The target was the spore coat polysaccharide biosynthesis protein SpsE, or possibly one domain of it. Its site combined a helical face with several loops, and the binder was an 86-residue miniprotein.

Target sequence: MQPSFEIRGRTLALTGPCFIIGEAGSNHNGSFEQALALIDVAAKAGCDAVKFQVFKAKRLYPKAAGSSDYLGDERSIFDIIAAMELPEDWLPRLRARADQHDLAFIASPFHEEAVALLDPFVDAFKIASYELTHAPLLREVAKRDKPVIMSTGASNLDEVREAVATLEAAGCNRLALMQCTAAYPTPPEAVNVRALVTLRETFGIPSGLSDHSEHPEIAPMAAAALGAALLEKHYTLSKWLPGPDHAFAVEPEGLSRLVARVRAVERVVGTGDKTVHGVEDELRAFARRVLITTKAVGKGERFSRDNVDVLRRGKLEGGLEPKRLEELLAGVATRDLPAETPVHEGDFTSG

Starting binder: MSKERKKEFKRRVGELSTKQVNSLVSLYLNADASGLSLEEKLSFIESLNDAIRDALLESGFTEEELDEYEDEKDESLDSLSNFWIN

Predicted complex (target, then binder):
């Protein structure tokens, strides 16, 4: 597995900047016009990618899966999901709209046949959390010459190791992982953003967060601070819309704020190199400690704590570093030095 | 709200929100052909919630009912439907 790779010219490395995915999912509501608007919203917000889910109800659940305890005499889970399927003939036009924005186009296949269907159109494949154990699907995705992003919700580290090994053995070499808690919404105490670091360190590959917590900004900002390589957030045109994935999703303004906050955090986090920043130069020149005479010191006179001290330089020029004090105290002046004079190399000699 | 009025409210919210979103998205896409900037076109999208809220008020729901629904919607109780695909 590569420690870095590109999706549509954008680098995913072991640490940021974040590749930000707007998850439109099935929030198109069966409307092609809404799907186009969702793409434009992701682009305006500053996302790097838009993502759609491509599933067929008959390949996701048995018809009997949800006919009883939750829906009563309402439509079955199967019928609700069938109404949410993305029409296959949209794909060329959705891809074209994403291209107009220079936006990466990503989709989640939920069955093997969807992989072949999506391959001509996607810049990367996304594997949803509950497909992590779907080894036949993993093998089919891994055969394609494209990056793969996999969510790890509802999975322990050993299950993730097995899925990664399956992908690698089947030919995948460009993989990113996402910490995910598969609860909708995820309560703050269950987000466990730190697990993205565990995934990154365990596998040596780009890792990030697929966030289902309700607040649009807190978990994404925490992920960015921990060096997340990628982020995914569900969004919608309106939380008022009917359907299972609108209520916990962010609206367009929240998506824009999420992106802006992540980029601000990335600036603040910096490189981690412990150096002197250029903005410190003026105060560093003014406030650094140097060896300065506190009284006039005559040629041949011995330095002592009575006639020299370790002072902040202010607007004076030069001066020996404080670590040279003992060396200075062992010597004598080579010339007359006025009071309040920074002591330089050559102003003293061993005595 | 009573249980029966909440069920009717949810049904009307679904119908009216779908109608308003489809209408504004159609208007937004027609403005796409007019040469407007992306920001200008997206201003239509940013007005969706106001348009939906206005339509619900005009249909006879109260501010309090809308506020109660927004609170309930944010706390979504249909965890199995959210679980179904994602």
């Amino acid at each position: 597995m590569q420690p870095s790779f590109e999706i549509r010219g954008r680098t995913l490395a072991l640490t940021g900047p974040c590749f930000i995915i707007g998850e439109a999912g099935s929030n198109h509501n069966g409307s092609f016009e809404q799907a186009l608007a969702l793409i434009d919203v992701a682009a305006k917000a500053g996302c790097d990618a838009v993502k759609f889910q491509v599933f067929k109800a008959k390949r996701l659940y048995p018809k009997a899966a949800g006919s009883s305890d939750y829906l009563g005499d309402e439509r079955s889970i199967f019928d609700i999901i069938a109404a949410m399927e993305l029409p296959e003939d949209w794909l060329p036009r959705l891809r074209a709209r994403a291209d107009q924005h220079d936006l990466a186009f990503i989709a989640s296949p939920f069955h093997e046949e969807a992989v072949a269907l999506l391959d001509p159109f996607v810049d990367a494949f996304k594997i949803a959390s509950y497909e992590l154990t779907h080894a036949p699907l993993l093998r089919e995705v891994a055969k394609r010459d494209k990056p793969v992003i996999m969510s790890t919700g509802a999975s322990n580290l050993d299950e993730v190791r097995e899925a990664v090994a399956t992908l690698e053995a089947a030919g995948c070499n460009r993989l990113a992982l996402m910490q995910c808690t598969a609860a909708y919404p995820t309560p703050p105490e269950a987000v466990n953003v730190r697990a993205l670091v565990t995934l990154r360190e365990t596998f040596g590959i780009p890792s990030g967060l697929s966030d289902h917590s309700e607040h649009p900004e807190i978990a994404p900002m925490a992920a960015a601070a921990l060096g997340a390589a990628l982020l995914e957030k569900h969004y919608t045109l309106s939380k008022w819309l009917p359907g299972p994935d609108h209520a916990f999703a962010v609206e367009p303004e929240g998506l824009s704020r999420l992106v802006a906050r992540v980029r601000a955090v990335e600036r603040v986090v910096g490189t981690g190199d412990k150096t002197v920043h250029g903005v410190e130069d003026e105060l560093r020149a003014f406030a650094r400690r140097v060896l300065i005479t506190t009284k006039a010191v005559g040629k041949g006179e011995r330095f002592s704590r009575d006639n020299v001290d370790v002072l902040r330089r202010g607007k004076l020029e030069g001066g020996l570093e404080p670590k040279r004090l003992e060396e200075l105290l062992a010597g004598v002046a080579t010339r007359d030095l006025p009071a309040e004079t920074p002591v330089h190399e050559g102003d003293f000699t061993s005595g | 709200m009573s249980k029966e009025r909440k069920k009717e409210f949810k049904r009307r919210v679904g119908e009216l929100s779908t109608k308003q979103v489809n209408s504004l998205v159609s208007l937004y896409l027609n403005a796409d052909a007019s040469g407007l900037s992306l920001e200008e076109k997206l201003s239509f999208i940013e007005s969706l919630n106001d348009a939906i809220r206005d339509a619900l008020l005009e249909s006879g729901f109260t501010e309090e009912e809308l506020d109660e629904y927004e609170d309930e919607k944010d706390e979504s109780l249909d965890s199995l439907s959210n679980f179904w695909i994602n």

Initially, the binder's first helix lay along target residues E33 to D40, all three of its helices met target W240, and its tail reached toward Y61 and Y184. All structures and outcomes here were computed, not measured, with each effect judged by comparing predicted interfaces. Each design was made from, and compared with, the best binder so far, called the reference.

The first design changed S to K at position 17 and L to Y at position 38, and computed binding went down. Binder S17 had hydrogen-bonded to the backbone of target W240 and packed against W240 and L241, while L38 had rested on target D40, K44 and H101. Either larger side chain may have crowded its site, but the complex could not be modelled reliably. Neither mutation was kept.

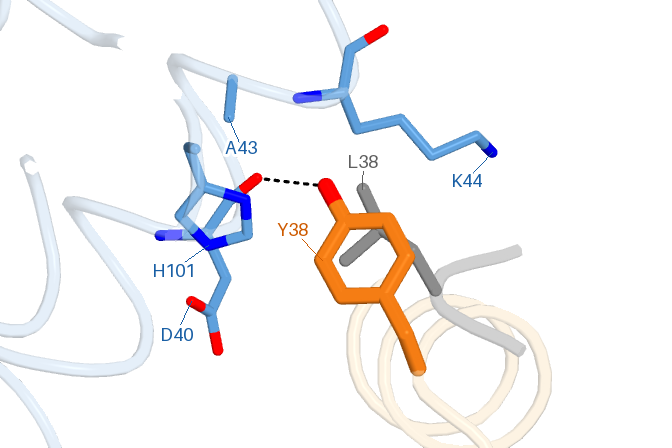
L to Y at position 38 near target D40, A43, K44 and H101, with the old side chain gray, the new one orange and target residues blue. In every panel, a dashed line is a polar contact in that particular model; the text goes by what most predictions agree on, which may be fewer bonds.

Changing L to E at position 48 and S to D at position 76 left predicted binding about the same. Binder L48 had packed against target L237 and S76 had grazed A247, whereas neither acidic replacement held a contact. Binder D32 also lost its salt bridge to target R97, so these contacts seemed dispensable. The reference stood.

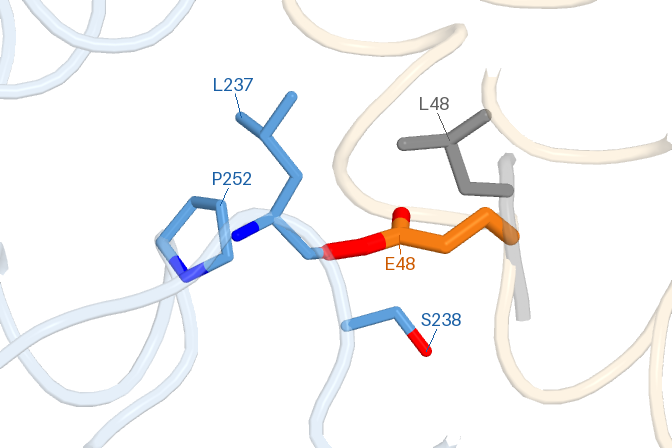
L to E at position 48, with target L237, S238 and P252.

With I to Q at position 52, the design was a far poorer predicted binder. I52, in the binder's second helix, had packed against target W240. A polar amide probably suited that broad aromatic surface less well, although the new pose was too uncertain to show how. The isoleucine stayed.

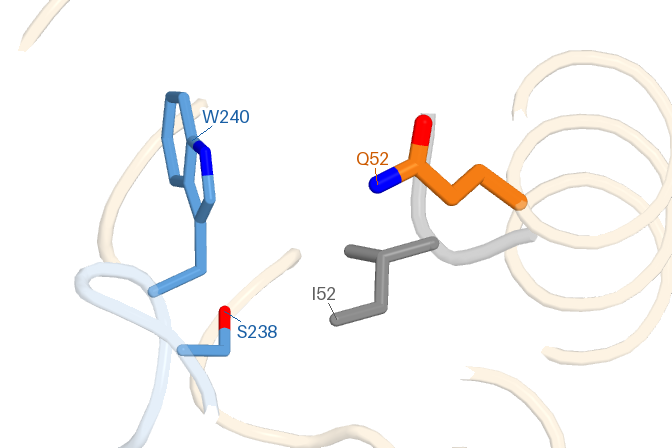
I to Q at position 52, with target S238 and W240.

The next design combined D to E at position 32 with W to F at position 84 and was predicted to bind more tightly. E32 lacked the salt bridge to target R97 in this model. F84 kept the backbone hydrogen bond to target Y61 and the packing on I77 and I80, and added Y70, I81 and P244. The smaller ring may have settled better among these residues, though neither mutation was tested alone. This became the reference.

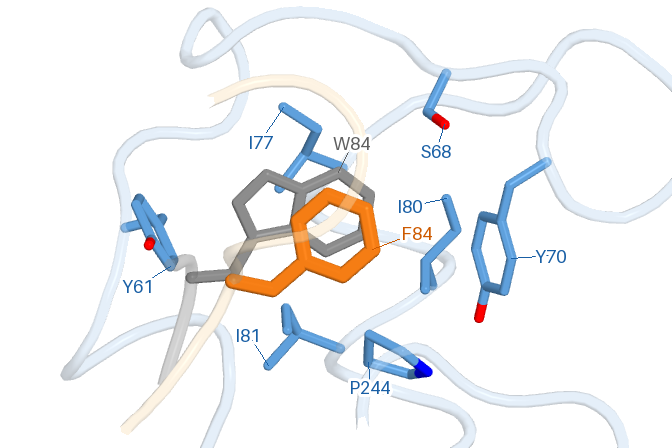
W to F at position 84, with target Y61, Y70, I77, I80, I81 and P244.

Computed binding fell with N to M at position 49 and F to L at position 84. Methionine still touched target W240 but lost the asparagine's hydrogen bonds to S238 and E251. Leucine kept the backbone bond to target Y61 but no longer reached Y70, I80 or I81. Either loss could have been responsible, and both mutations were dropped.

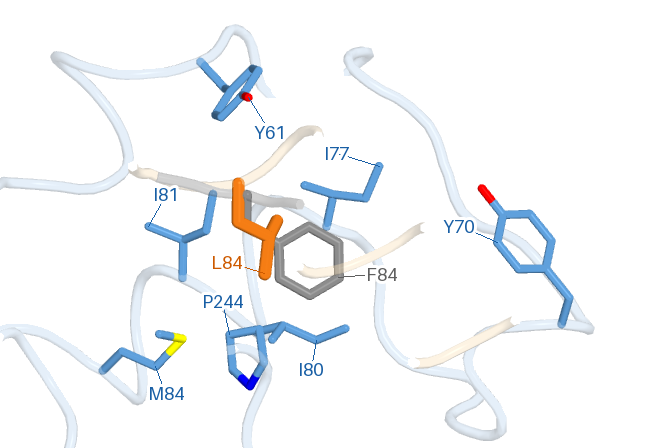
F to L at position 84, with target Y61, Y70, I77, I80, I81 and P244.

L to I at position 48 gave a far better predicted binder and a new reference. Isoleucine only brushed target L237 and S238, where leucine had packed against L237, while binder L66 regained contact with target W240. These contacts did not readily explain so large a gain. The branched side chain may have adjusted how the helices sat together.

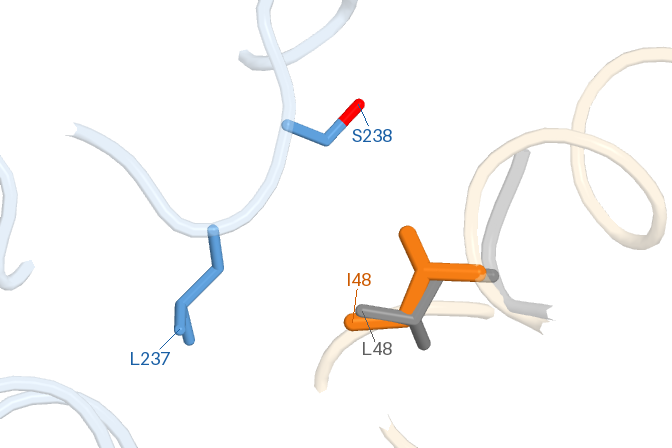
L to I at position 48, with target L237 and S238.

A design with I to Y at position 45 and S to T at position 81 was predicted to bind much more weakly and was discarded. Binder I45 had only skimmed target P252, whereas tyrosine pressed against A37, L237 and P252. Position 81 stayed in slight contact with target P244, and binder K73 lost a hydrogen bond to the backbone of target K239. The bulky ring may have wedged the helix out of place, but the threonine could also have contributed.

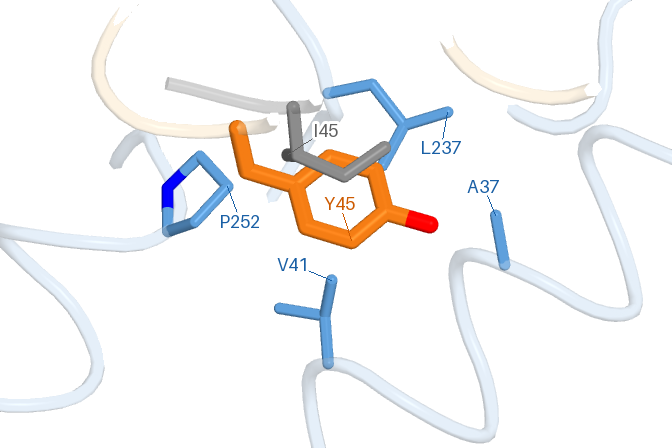
I to Y at position 45, with target A37, V41, L237 and P252.

S to D at position 26 made no real difference to computed binding. The serine had grazed target E33, and aspartate found no lasting partner, suggesting a position at the edge of the interface. The reference was unchanged.

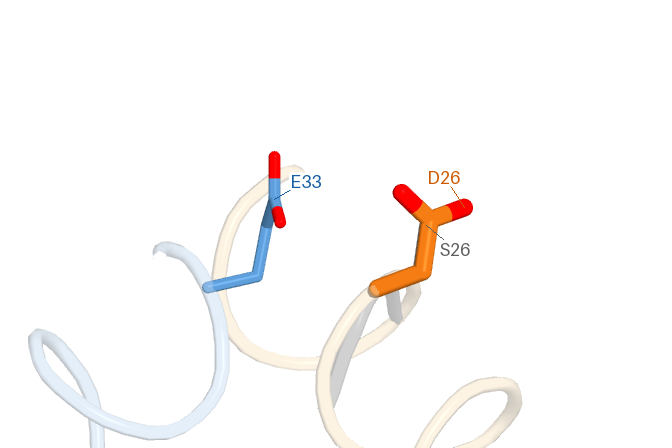
S to D at position 26, with target E33.

Computed binding went up with E to Y at position 46 and E to F at position 70. Binder E46 had held no contact, but tyrosine packed against target E253. At position 70, phenylalanine kept the contact with target W240 and added K239. Aromatic rings can lie against the aliphatic parts of charged side chains, and removing an acid near E253 may also have helped. The pair shared the credit and entered the reference together.

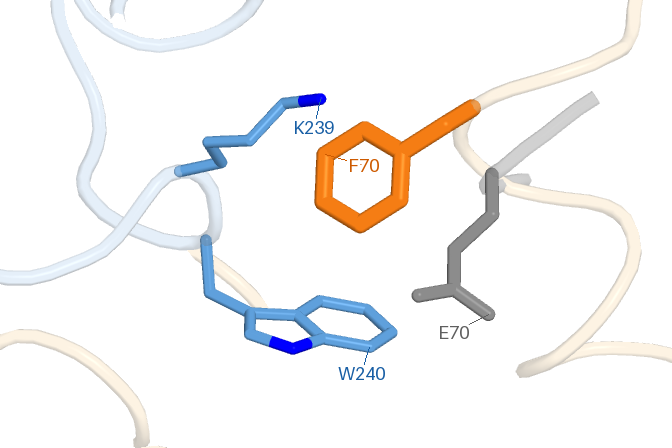
E to F at position 70, with target K239 and W240.

E to R at position 32 produced a poorer predicted binder. In the current reference, E32 did form a salt bridge with target R97, despite lying near the acidic D40. Arginine instead placed a positive charge beside R97, and repulsion was a plausible cause. Glutamate was retained.

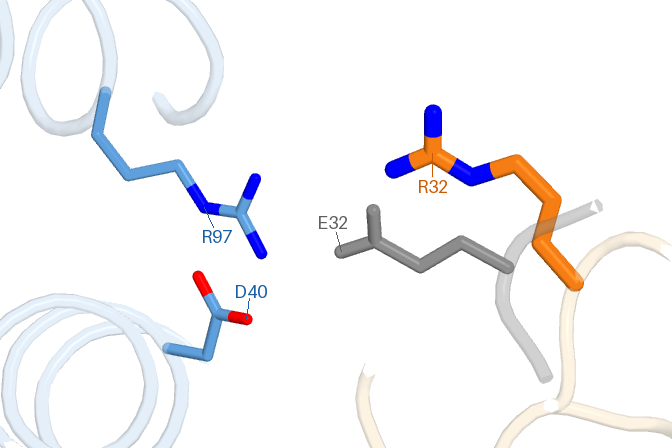
E to R at position 32, with target D40 and R97.

Predicted binding held level with N to Y at position 82. The asparagine had packed against target Y184 and hydrogen-bonded to its backbone, while tyrosine made no consistent contact. Those interactions apparently added little, and the mutation was not adopted.

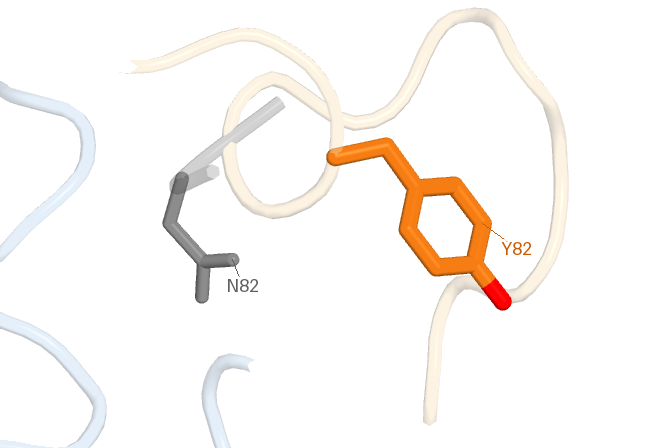
N to Y at position 82, with the old binder laid onto the new pose and no target residue close enough to draw.

The design carrying L to I at position 56 was predicted to bind more weakly. Both side chains touched target W240, but binder Y69 lost its contact with W240 and F70 lost its contact with K239. Branching closer to the backbone may have displaced the neighbouring third helix. Leucine remained.

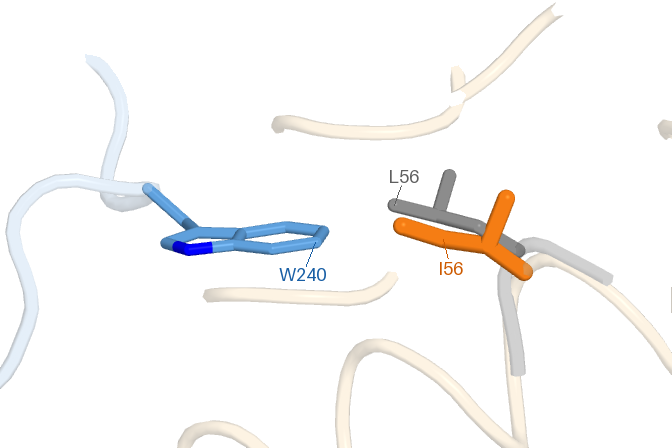
L to I at position 56, with target W240.

Pairing Y to W at position 69 with F to D at position 83 lowered computed binding. Position 69 still met target W240 and position 83 still met Y184, though binder F70 lost touch with target K239. A larger ring might have crowded W240, or aspartate might have been a poor partner for Y184's ring. The contacts could not separate these possibilities, and neither mutation was kept.

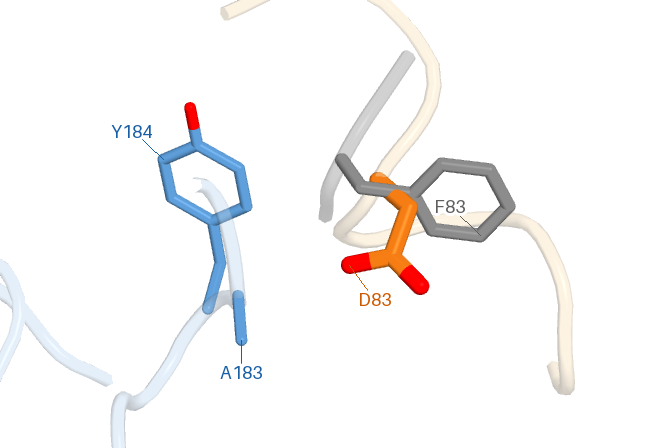
F to D at position 83, with target A183 and Y184.

S to A at position 81 left the design an equally good predicted binder. Serine had lightly touched target S68, Y70 and P244, and alanine packed against Y70. The hydroxyl seemed unnecessary, but removing it brought no gain, so the reference stood.

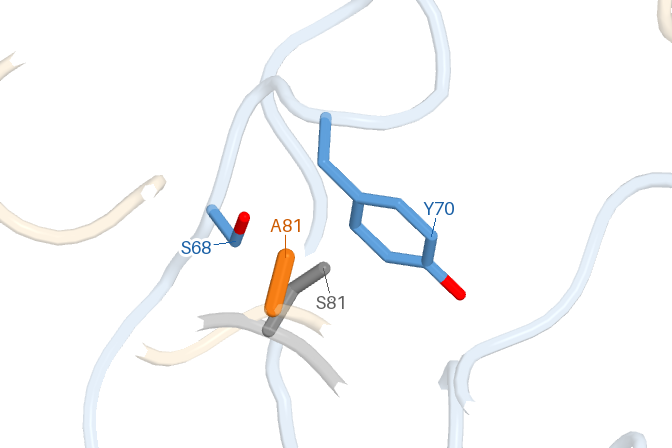
S to A at position 81, with target S68 and Y70.

With Y to W at position 28 and L to A at position 56, computed binding dropped sharply. Tryptophan kept the hydrogen bond to target D40 but traded packing on A37 for K44. Alanine no longer reached target W240, and binder F70 again lost K239. Lost cover around W240 would fit the earlier result at position 56, although the tryptophan may have added to the cost. Both mutations were rejected.

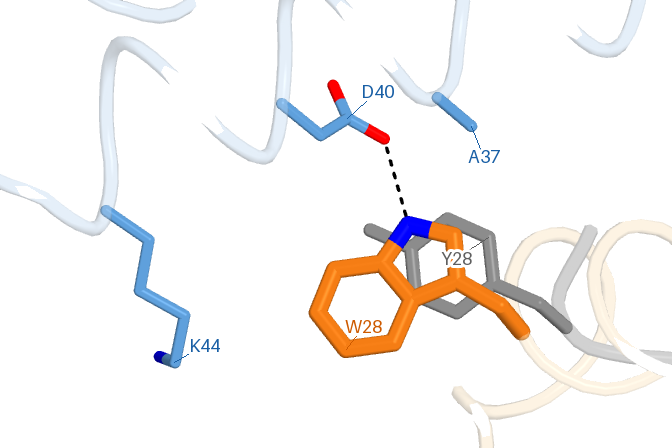
Y to W at position 28, with target A37, D40 and K44.

The best design overall carried D to E at position 32, E to Y at position 46, L to I at position 48, E to F at position 70 and W to F at position 84. It was a far better predicted binder than the start, with a confidently modelled interface.

Final binder: MSKERKKEFKRRVGELSTKQVNSLVSLYLNAEASGLSLEEKLSFIYSINDAIRDALLESGFTEEELDEYFDEKDESLDSLSNFFIN

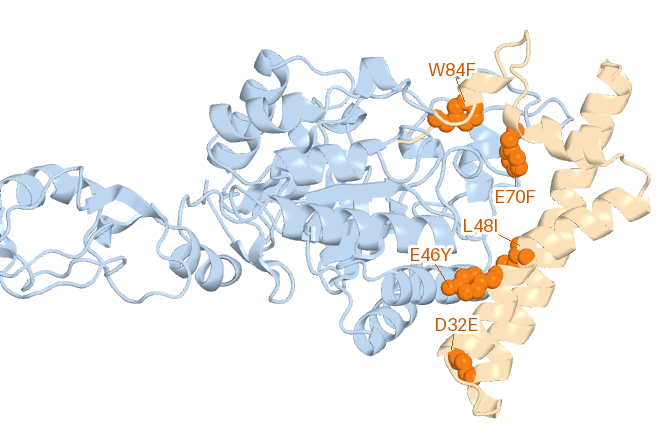
The whole final complex, with the target pale blue, the binder pale orange and side chains that differ from the start as orange spheres.

Above all, the predictions favored a close-fitting nonpolar cradle for target W240, formed by binder V13, I52, L56, L66, Y69 and F70. Single mutations supported isoleucine at 52, leucine at 56 and isoleucine at nearby 48. Beside the cradle, the favored binder kept small polar S17 and N49 for hydrogen bonds to the W240 backbone and to S238 and E251. Along the target's helical face it had Y28 against D40, an acid at 32 facing R97, and tyrosine at 46 on E253. Its tail placed F84 and I85 in the hydrophobic patch around target I81, with F83 against Y184. Positions 26 and 82 tolerated substitution, as did 81 with alanine.

The predictions disfavored a polar side chain at 52, reshaping of L56 and a positive charge at 32. With less certainty, because these mutations came in pairs, they also argued against extra bulk at 17, 28, 38, 45 and 69, loss of the amide at 49, and loss of the aromatic rings at 83 and 84.